The target is an EthD domain-containing protein from bacteria.

Target sequence: MIRMLFCLHRLPSLSLAEFQTYWLETHAPLVARHAPAIGLALYRQHHRLDDPVLGALLKGRRTDGAFDGVAELGWNSEADLLGGGSDPARRAANRALFEDEQRFIDLACSPIFFARSHTIVGD

Starting minibinder: SEEELEKAVDEKLEKLGGYGILYEFAVYHAIATGDEEKVKKLRQAVLESKTPEELLEKIMEITK

All structures and outcomes here come from computational prediction, not from measurement.

The first candidate makes three replacements in the binder: D10F, E24D and I31V. Asp10 forms a salt bridge with target Arg91, Glu24 contacts target Arg91 and Asn94, and Ile31 rests on target Phe98. Set against the parent, meaning the best design so far, its predicted binding is far inferior. No reliable bound structure emerges, though losing the charge opposite Arg91 is a plausible cause.

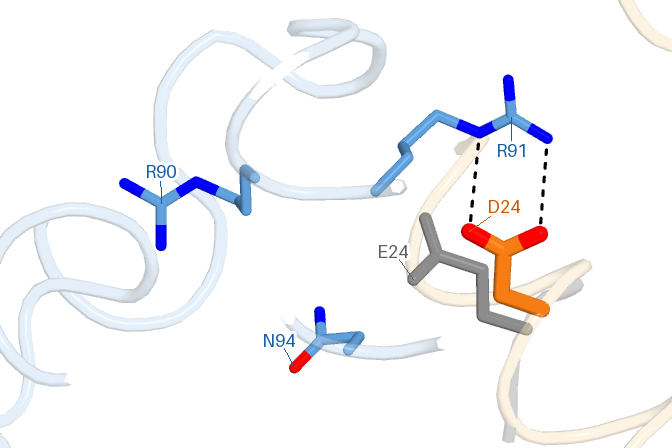
E24D beside target Arg90, Arg91 and Asn94, with the old side chain gray, the new one orange and target residues blue. Here and below, any dashes link polar atoms that lie close in one sampled model; a bond that most other predictions lack is treated as absent in the text.

Next come G17E and Y28L. Gly17, in the binder's loop, grazes the target's Gly84–Ser86 loop, while Tyr28, on helix 2, lies against target Arg95 and Phe98. If both are applied, binding is expected to drop sharply. The complex is too uncertain to read, but leucine may cover less of the target than an aromatic ring does.

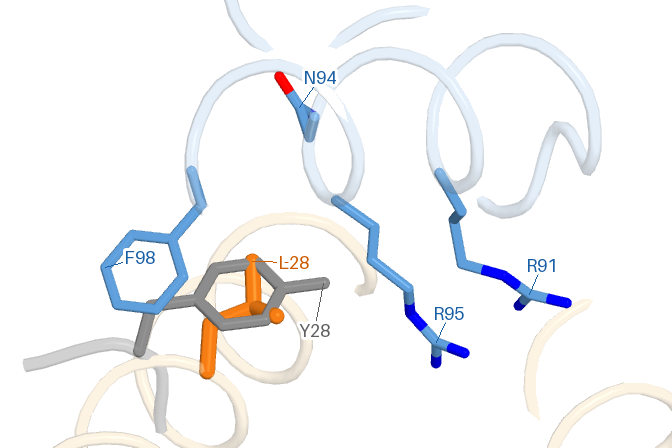
Y28L near target Arg95 and Phe98.

Another candidate combines Y28L with E14D and E24A. Glu14, on helix 1, only brushes target Ser86, Pro88 and Arg91, whereas Glu24 hydrogen-bonds to target Asn94. The trio appears to impair predicted binding severely. The binder finds no convincing placement, perhaps because two of its contacting side chains on helix 2 shrink at once.

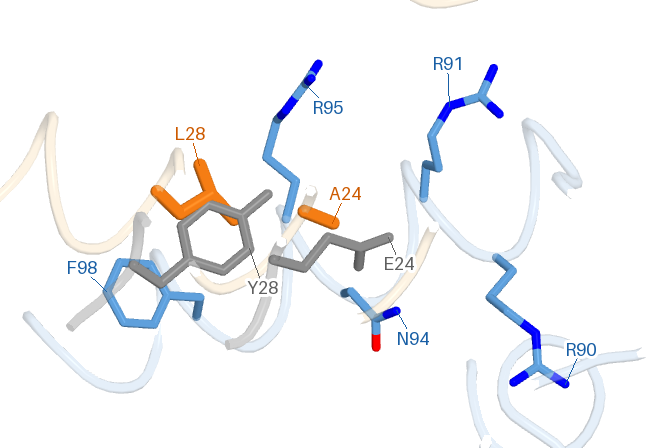
Y28L and E24A with target Arg91, Asn94, Arg95 and Phe98.

E14N, E24W and Y28V change the same positions, which face the target from Ser86 to Phe98. Computed affinity falls far below the parent's, again without a trustworthy structure. Tryptophan may be too bulky beside target Arg91, and valine is both small and a poor helix former.

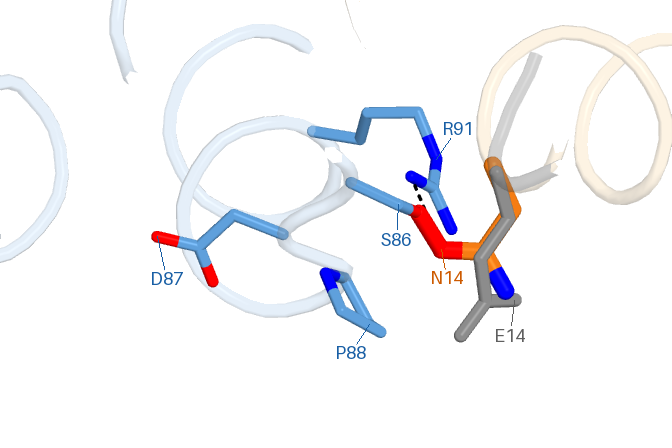
E14N near target Ser86, Pro88 and Arg91.

A32H alone replaces a small helix 2 residue that sits against target Leu107. The likely effect is weaker predicted binding. His32 reaches target Phe98 and hydrogen-bonds to Gln102, but binder Phe25 leaves target Met4 and Phe114, and binder Leu13 leaves target Arg91. The larger side chain seems to gain its contacts by unseating others.

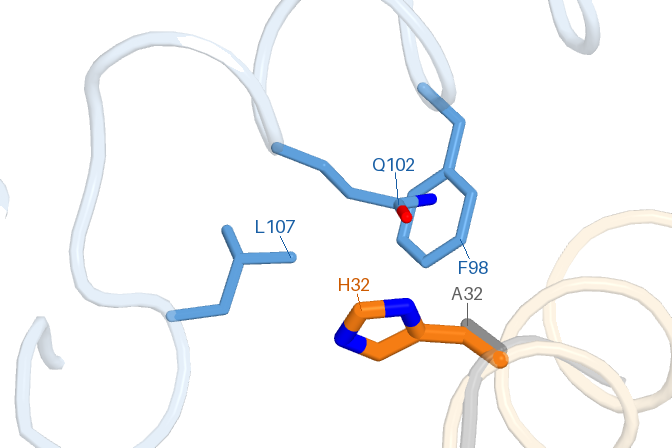
A32H with target Phe98, Gln102 and Leu107, the old binder overlaid on the new pose.

G17F and Y28G alter the glycine beside the target's loop and the tyrosine on target Arg95 and Phe98. Compared with the parent, this candidate is predicted to bind far less well. There are no dependable contacts to inspect, but glycine at 28 removes the ring and probably loosens the helix.

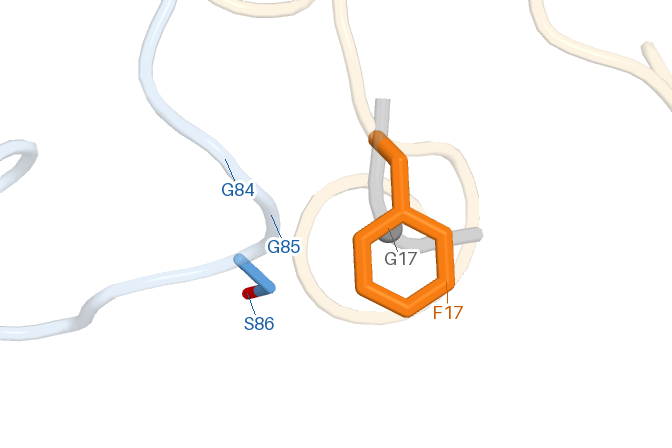
G17F beside target Gly84, Gly85 and Ser86.

Now E24D comes alone, shortening the acid that touches target Arg91 and Asn94. If it is applied, predicted binding goes up, and this candidate becomes the parent. Asp24 keeps both contacts and adds a salt bridge to Arg91, suggesting that the shorter chain places its charge better. Target Arg95 switches partners from binder Glu6 to Asp10, and the backbones of binder Leu13 and Gly18 bond to target Ser86. The first candidate's trouble therefore probably involves D10F or I31V.

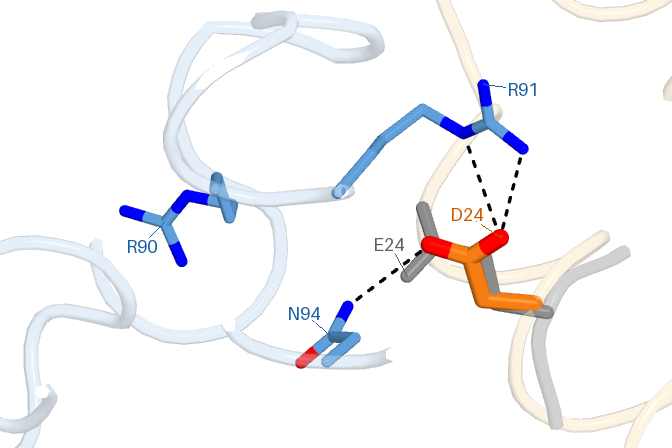
E24D with target Arg90, Arg91 and Asn94.

A8E, H29Y and A32H follow. Ala8 and His29 have no lasting target contact, and Ala32 touches target Leu107. Together they appear to weaken modelled binding greatly. Tyr29 meets Leu107 and His32 contacts target Phe98, Gln102 and Leu107, but the new links from binder Asp10 and Gly18 vanish. Added bulk may be shifting the binder.

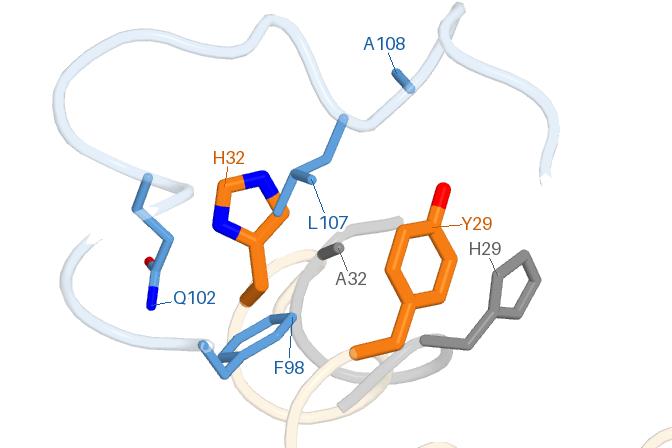
A32H and H29Y near target Phe98, Gln102 and Leu107.

The next candidate makes only H29Y and A32H, around the same contact with target Leu107. Predicted affinity is again far lower, so the drop does not require A8E. Tyr29 merely skims the target, and His32 presses on target Phe98 while binder Ile31 loses it. The two neighbors may compete for that ring.

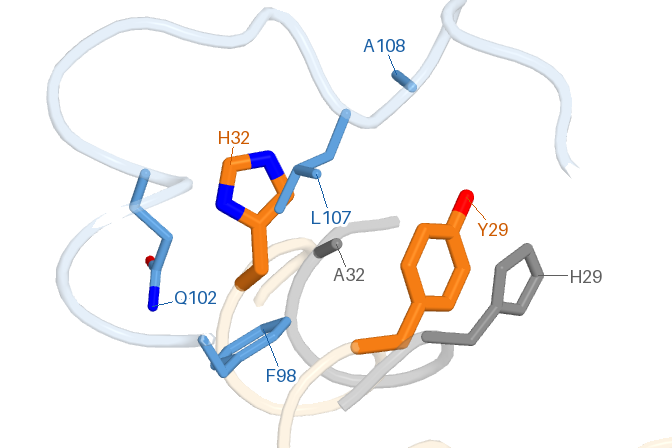
A32H and H29Y with target Phe98, Gln102, Leu107 and Ala108.

V27F and I31K now accompany A32H. Val27 has no steady partner, Ile31 lies on target Phe98, and Ala32 on target Leu107. The predicted effect is stronger binding, and all three replacements pass into the parent. Lys31 forms a salt bridge with target Glu99, and His32 hydrogen-bonds to target Glu99 and Gln102 while touching Leu107. Target Phe98 gains binder Phe25 as a partner, and Phe27 makes no lasting contact. Lysine may let histidine settle more comfortably, but no single replacement can take the credit.

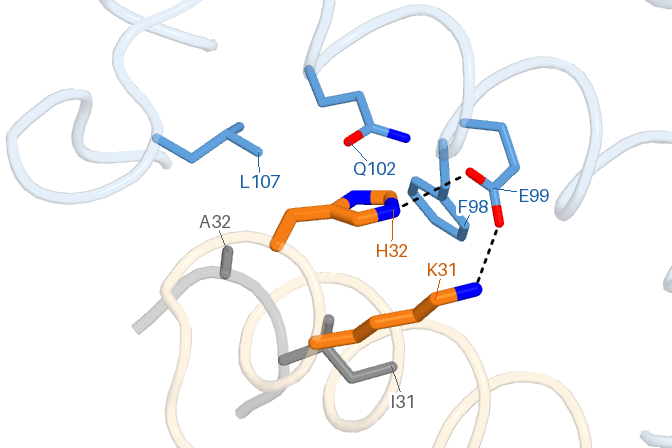
A32H and I31K with target Phe98, Glu99, Gln102 and Leu107.

L13H, G18N and D24P change two residues whose backbones bond to target Ser86, plus the acid paired with target Arg91. Against the new parent, computed binding is far poorer, and the binder's position is uncertain. Proline is a natural suspect, since it removes the charge and tends to break helices.

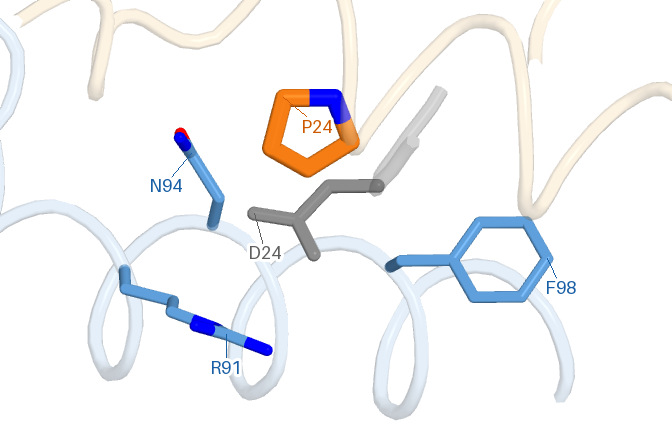
D24P near target Arg91, Asn94 and Phe98.

Y28Q, H29V and T33W all lie on helix 2. Tyr28 touches target Arg95, Phe98 and Glu99, His29 bonds to the backbone of target Leu107, and Thr33 rests on target Leu107 and Ala108. If these are applied, binding is expected to fall steeply. Gln28 keeps only Phe98, Val29 just grazes it, and Trp33 keeps only Ala108. Binder Gly20 also loses its bonds to the target's loop. Thinner packing along the helix is a likely contributor.

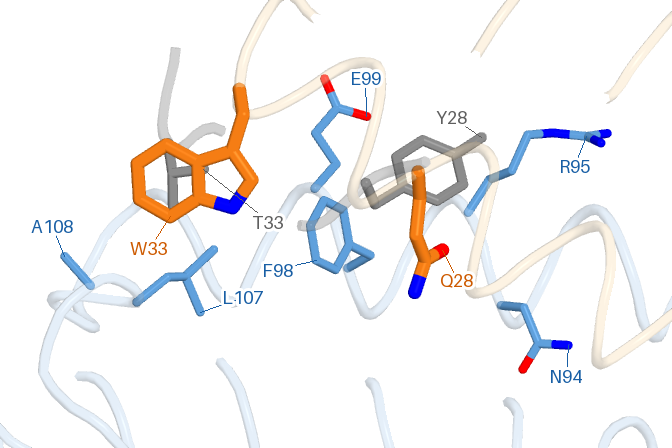
Y28Q and T33W with target Arg95, Phe98, Glu99, Leu107 and Ala108.

T33W returns with G17N and F25Y. Gly17 lightly touches the target's loop, and Phe25 nestles against target Met4 and Phe98. The set appears to harm predicted binding badly. Asn17 stays marginal and Trp33 retains threonine's partners, but Tyr25 hardly reaches the target. Its added hydroxyl may be unwelcome on this nonpolar patch, although that change is not tested alone.

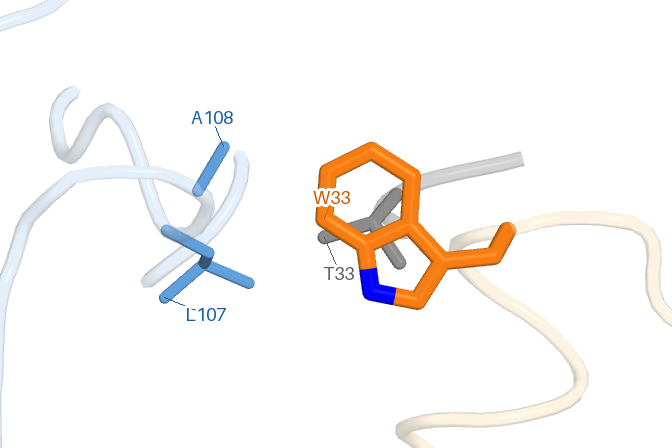
T33W beside target Leu107 and Ala108.

E14I and G18N replace a glutamate now lying on target Pro88 and a glycine whose backbone bonds to target Ser86. Modelled affinity decreases greatly. Ile14 still meets Pro88, but Asn18 loses the bond, and binder Gly20 loses its bond to target Gly85. The loop may need a backbone shape that glycine adopts most easily.

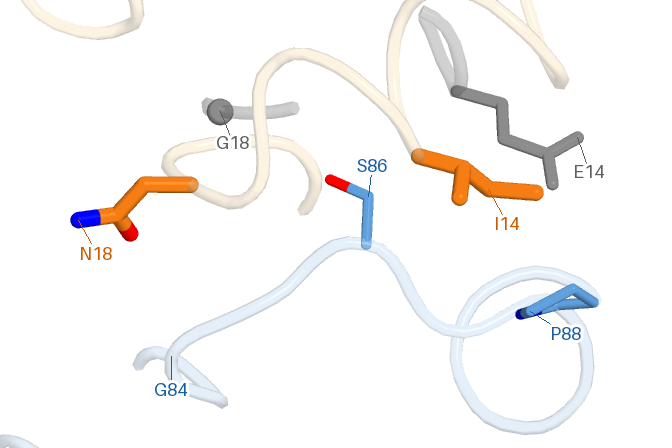
E14I and G18N with target Gly84, Ser86 and Pro88.

D24R and K31T change the residues that form salt bridges with target Arg91 and Glu99, respectively. The expected effect is much weaker binding. No credible complex results, but the chemistry suggests why: Arg24 would face another positive charge, and threonine has no charge to offer Glu99.

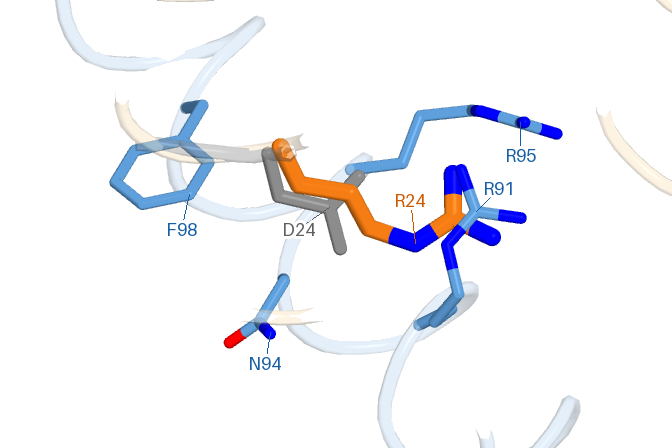
D24R, overlaid on the parent's pose, near target Arg91, Asn94 and Arg95.

G20Q adds a side chain where the backbone of helix 2 hydrogen-bonds to target Gly85 and Ser86. Set beside the parent, its predicted binding is far inferior. Gln20 bonds to the Gly85 backbone and leans on target Arg91, yet binder Leu13 and Gly18 release Ser86, and binder Glu14 leaves target Pro88. Glycine probably allows a close approach that glutamine obstructs.

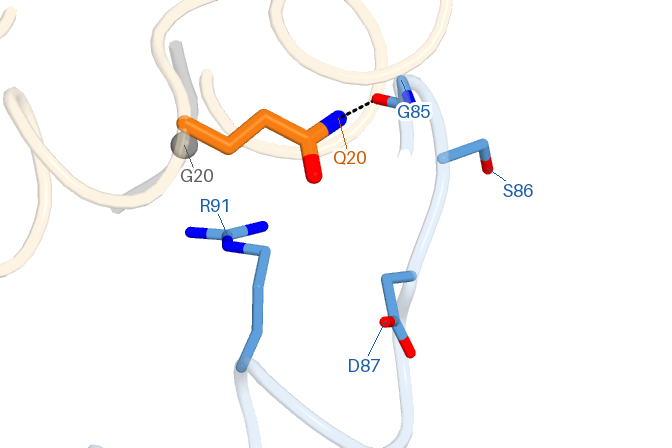
G20Q with target Gly85, Ser86 and Arg91.

Y28G and T33Q replace the tyrosine spanning target Arg95, Phe98 and Glu99 and the threonine on target Leu107 and Ala108. If both are made, predicted binding goes down sharply. The binder has no well-defined placement, which fits an anchoring role for Tyr28, though that residue is never changed alone.

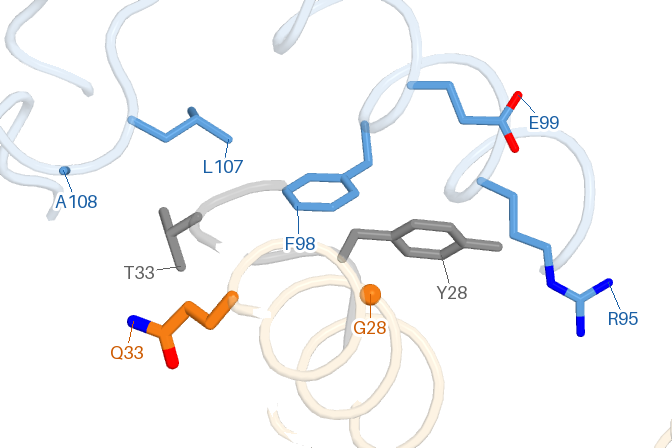
Y28G and T33Q near target Arg95, Phe98, Glu99, Leu107 and Ala108.

Y23F and H29Y change a tyrosine that brushes target Arg91 and the histidine bonded to the backbone of target Leu107. The pair appears to improve predicted binding, and both are kept. Phe23 remains peripheral, while Tyr29 settles against Leu107. Binder Asp24 regains a hydrogen bond to target Asn94 that the parent lacks, although His32 loses its bond to target Gln102. Aromatic packing on leucine may help, but Y23F could contribute too. Because H29Y also appears in two much poorer candidates, any benefit probably depends on its neighbors.

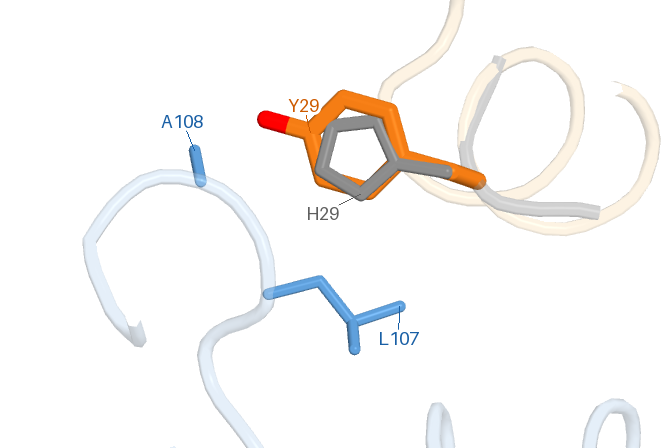
H29Y beside target Leu107 and Ala108.

Y19M, I21V and K31Q come next. Tyr19 skims the target's loop, Ile21 fits against target Leu82, Gly85 and Arg90, and Lys31 pairs with target Glu99. Computed affinity is far below the parent's. Met19 scarcely touches the target, Val21 no longer reaches Arg90, and Gln31 has no steady partner. Lost packing and the missing salt bridge may both matter.

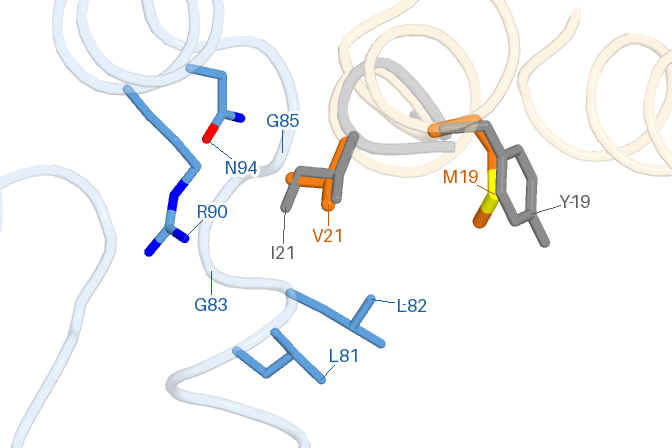
I21V and Y19M with target Leu82, Gly85 and Arg90.

The best design overall carries Y23F, E24D, V27F, H29Y, I31K and A32H. Its interface is confidently modelled, and it is predicted to bind far better than the starting minibinder.

Final sequence: SEEELEKAVDEKLEKLGGYGILFDFAFYYAKHTGDEEKVKKLRQAVLESKTPEELLEKIMEITK

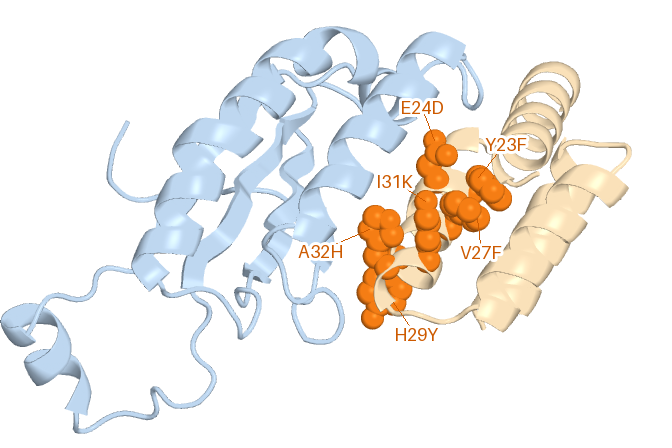
The final complex, with the target pale blue, the binder pale orange and side chains that differ from the start as orange spheres.

For this target, the predictions favor a binder that matches the charges along one target helix. That means acids at binder positions 6 and 10 for target Arg95, with Asp10 also serving Arg91, and a short aspartate at 24 for target Arg91 and Asn94. Farther along, they favor lysine at 31 together with histidine at 32, facing target Glu99 and Gln102.

The favored packing comes from binder Ile21 on target Leu82, Phe25 on target Met4 and Phe98, and Tyr28 across target Arg95, Phe98 and Glu99. With suitable neighbors, Tyr29 covers target Leu107, while Thr33 meets target Ala108. Glycines at binder positions 18 and 20 seem to let the backbone bond closely to target Gly85 and Ser86.

The predictions argue against adding side chains to those glycines, removing the acid at 24 or giving up the ring at 28. They also caution against bulk at 32 while isoleucine remains at 31, since the new contacts come at the expense of others across the interface.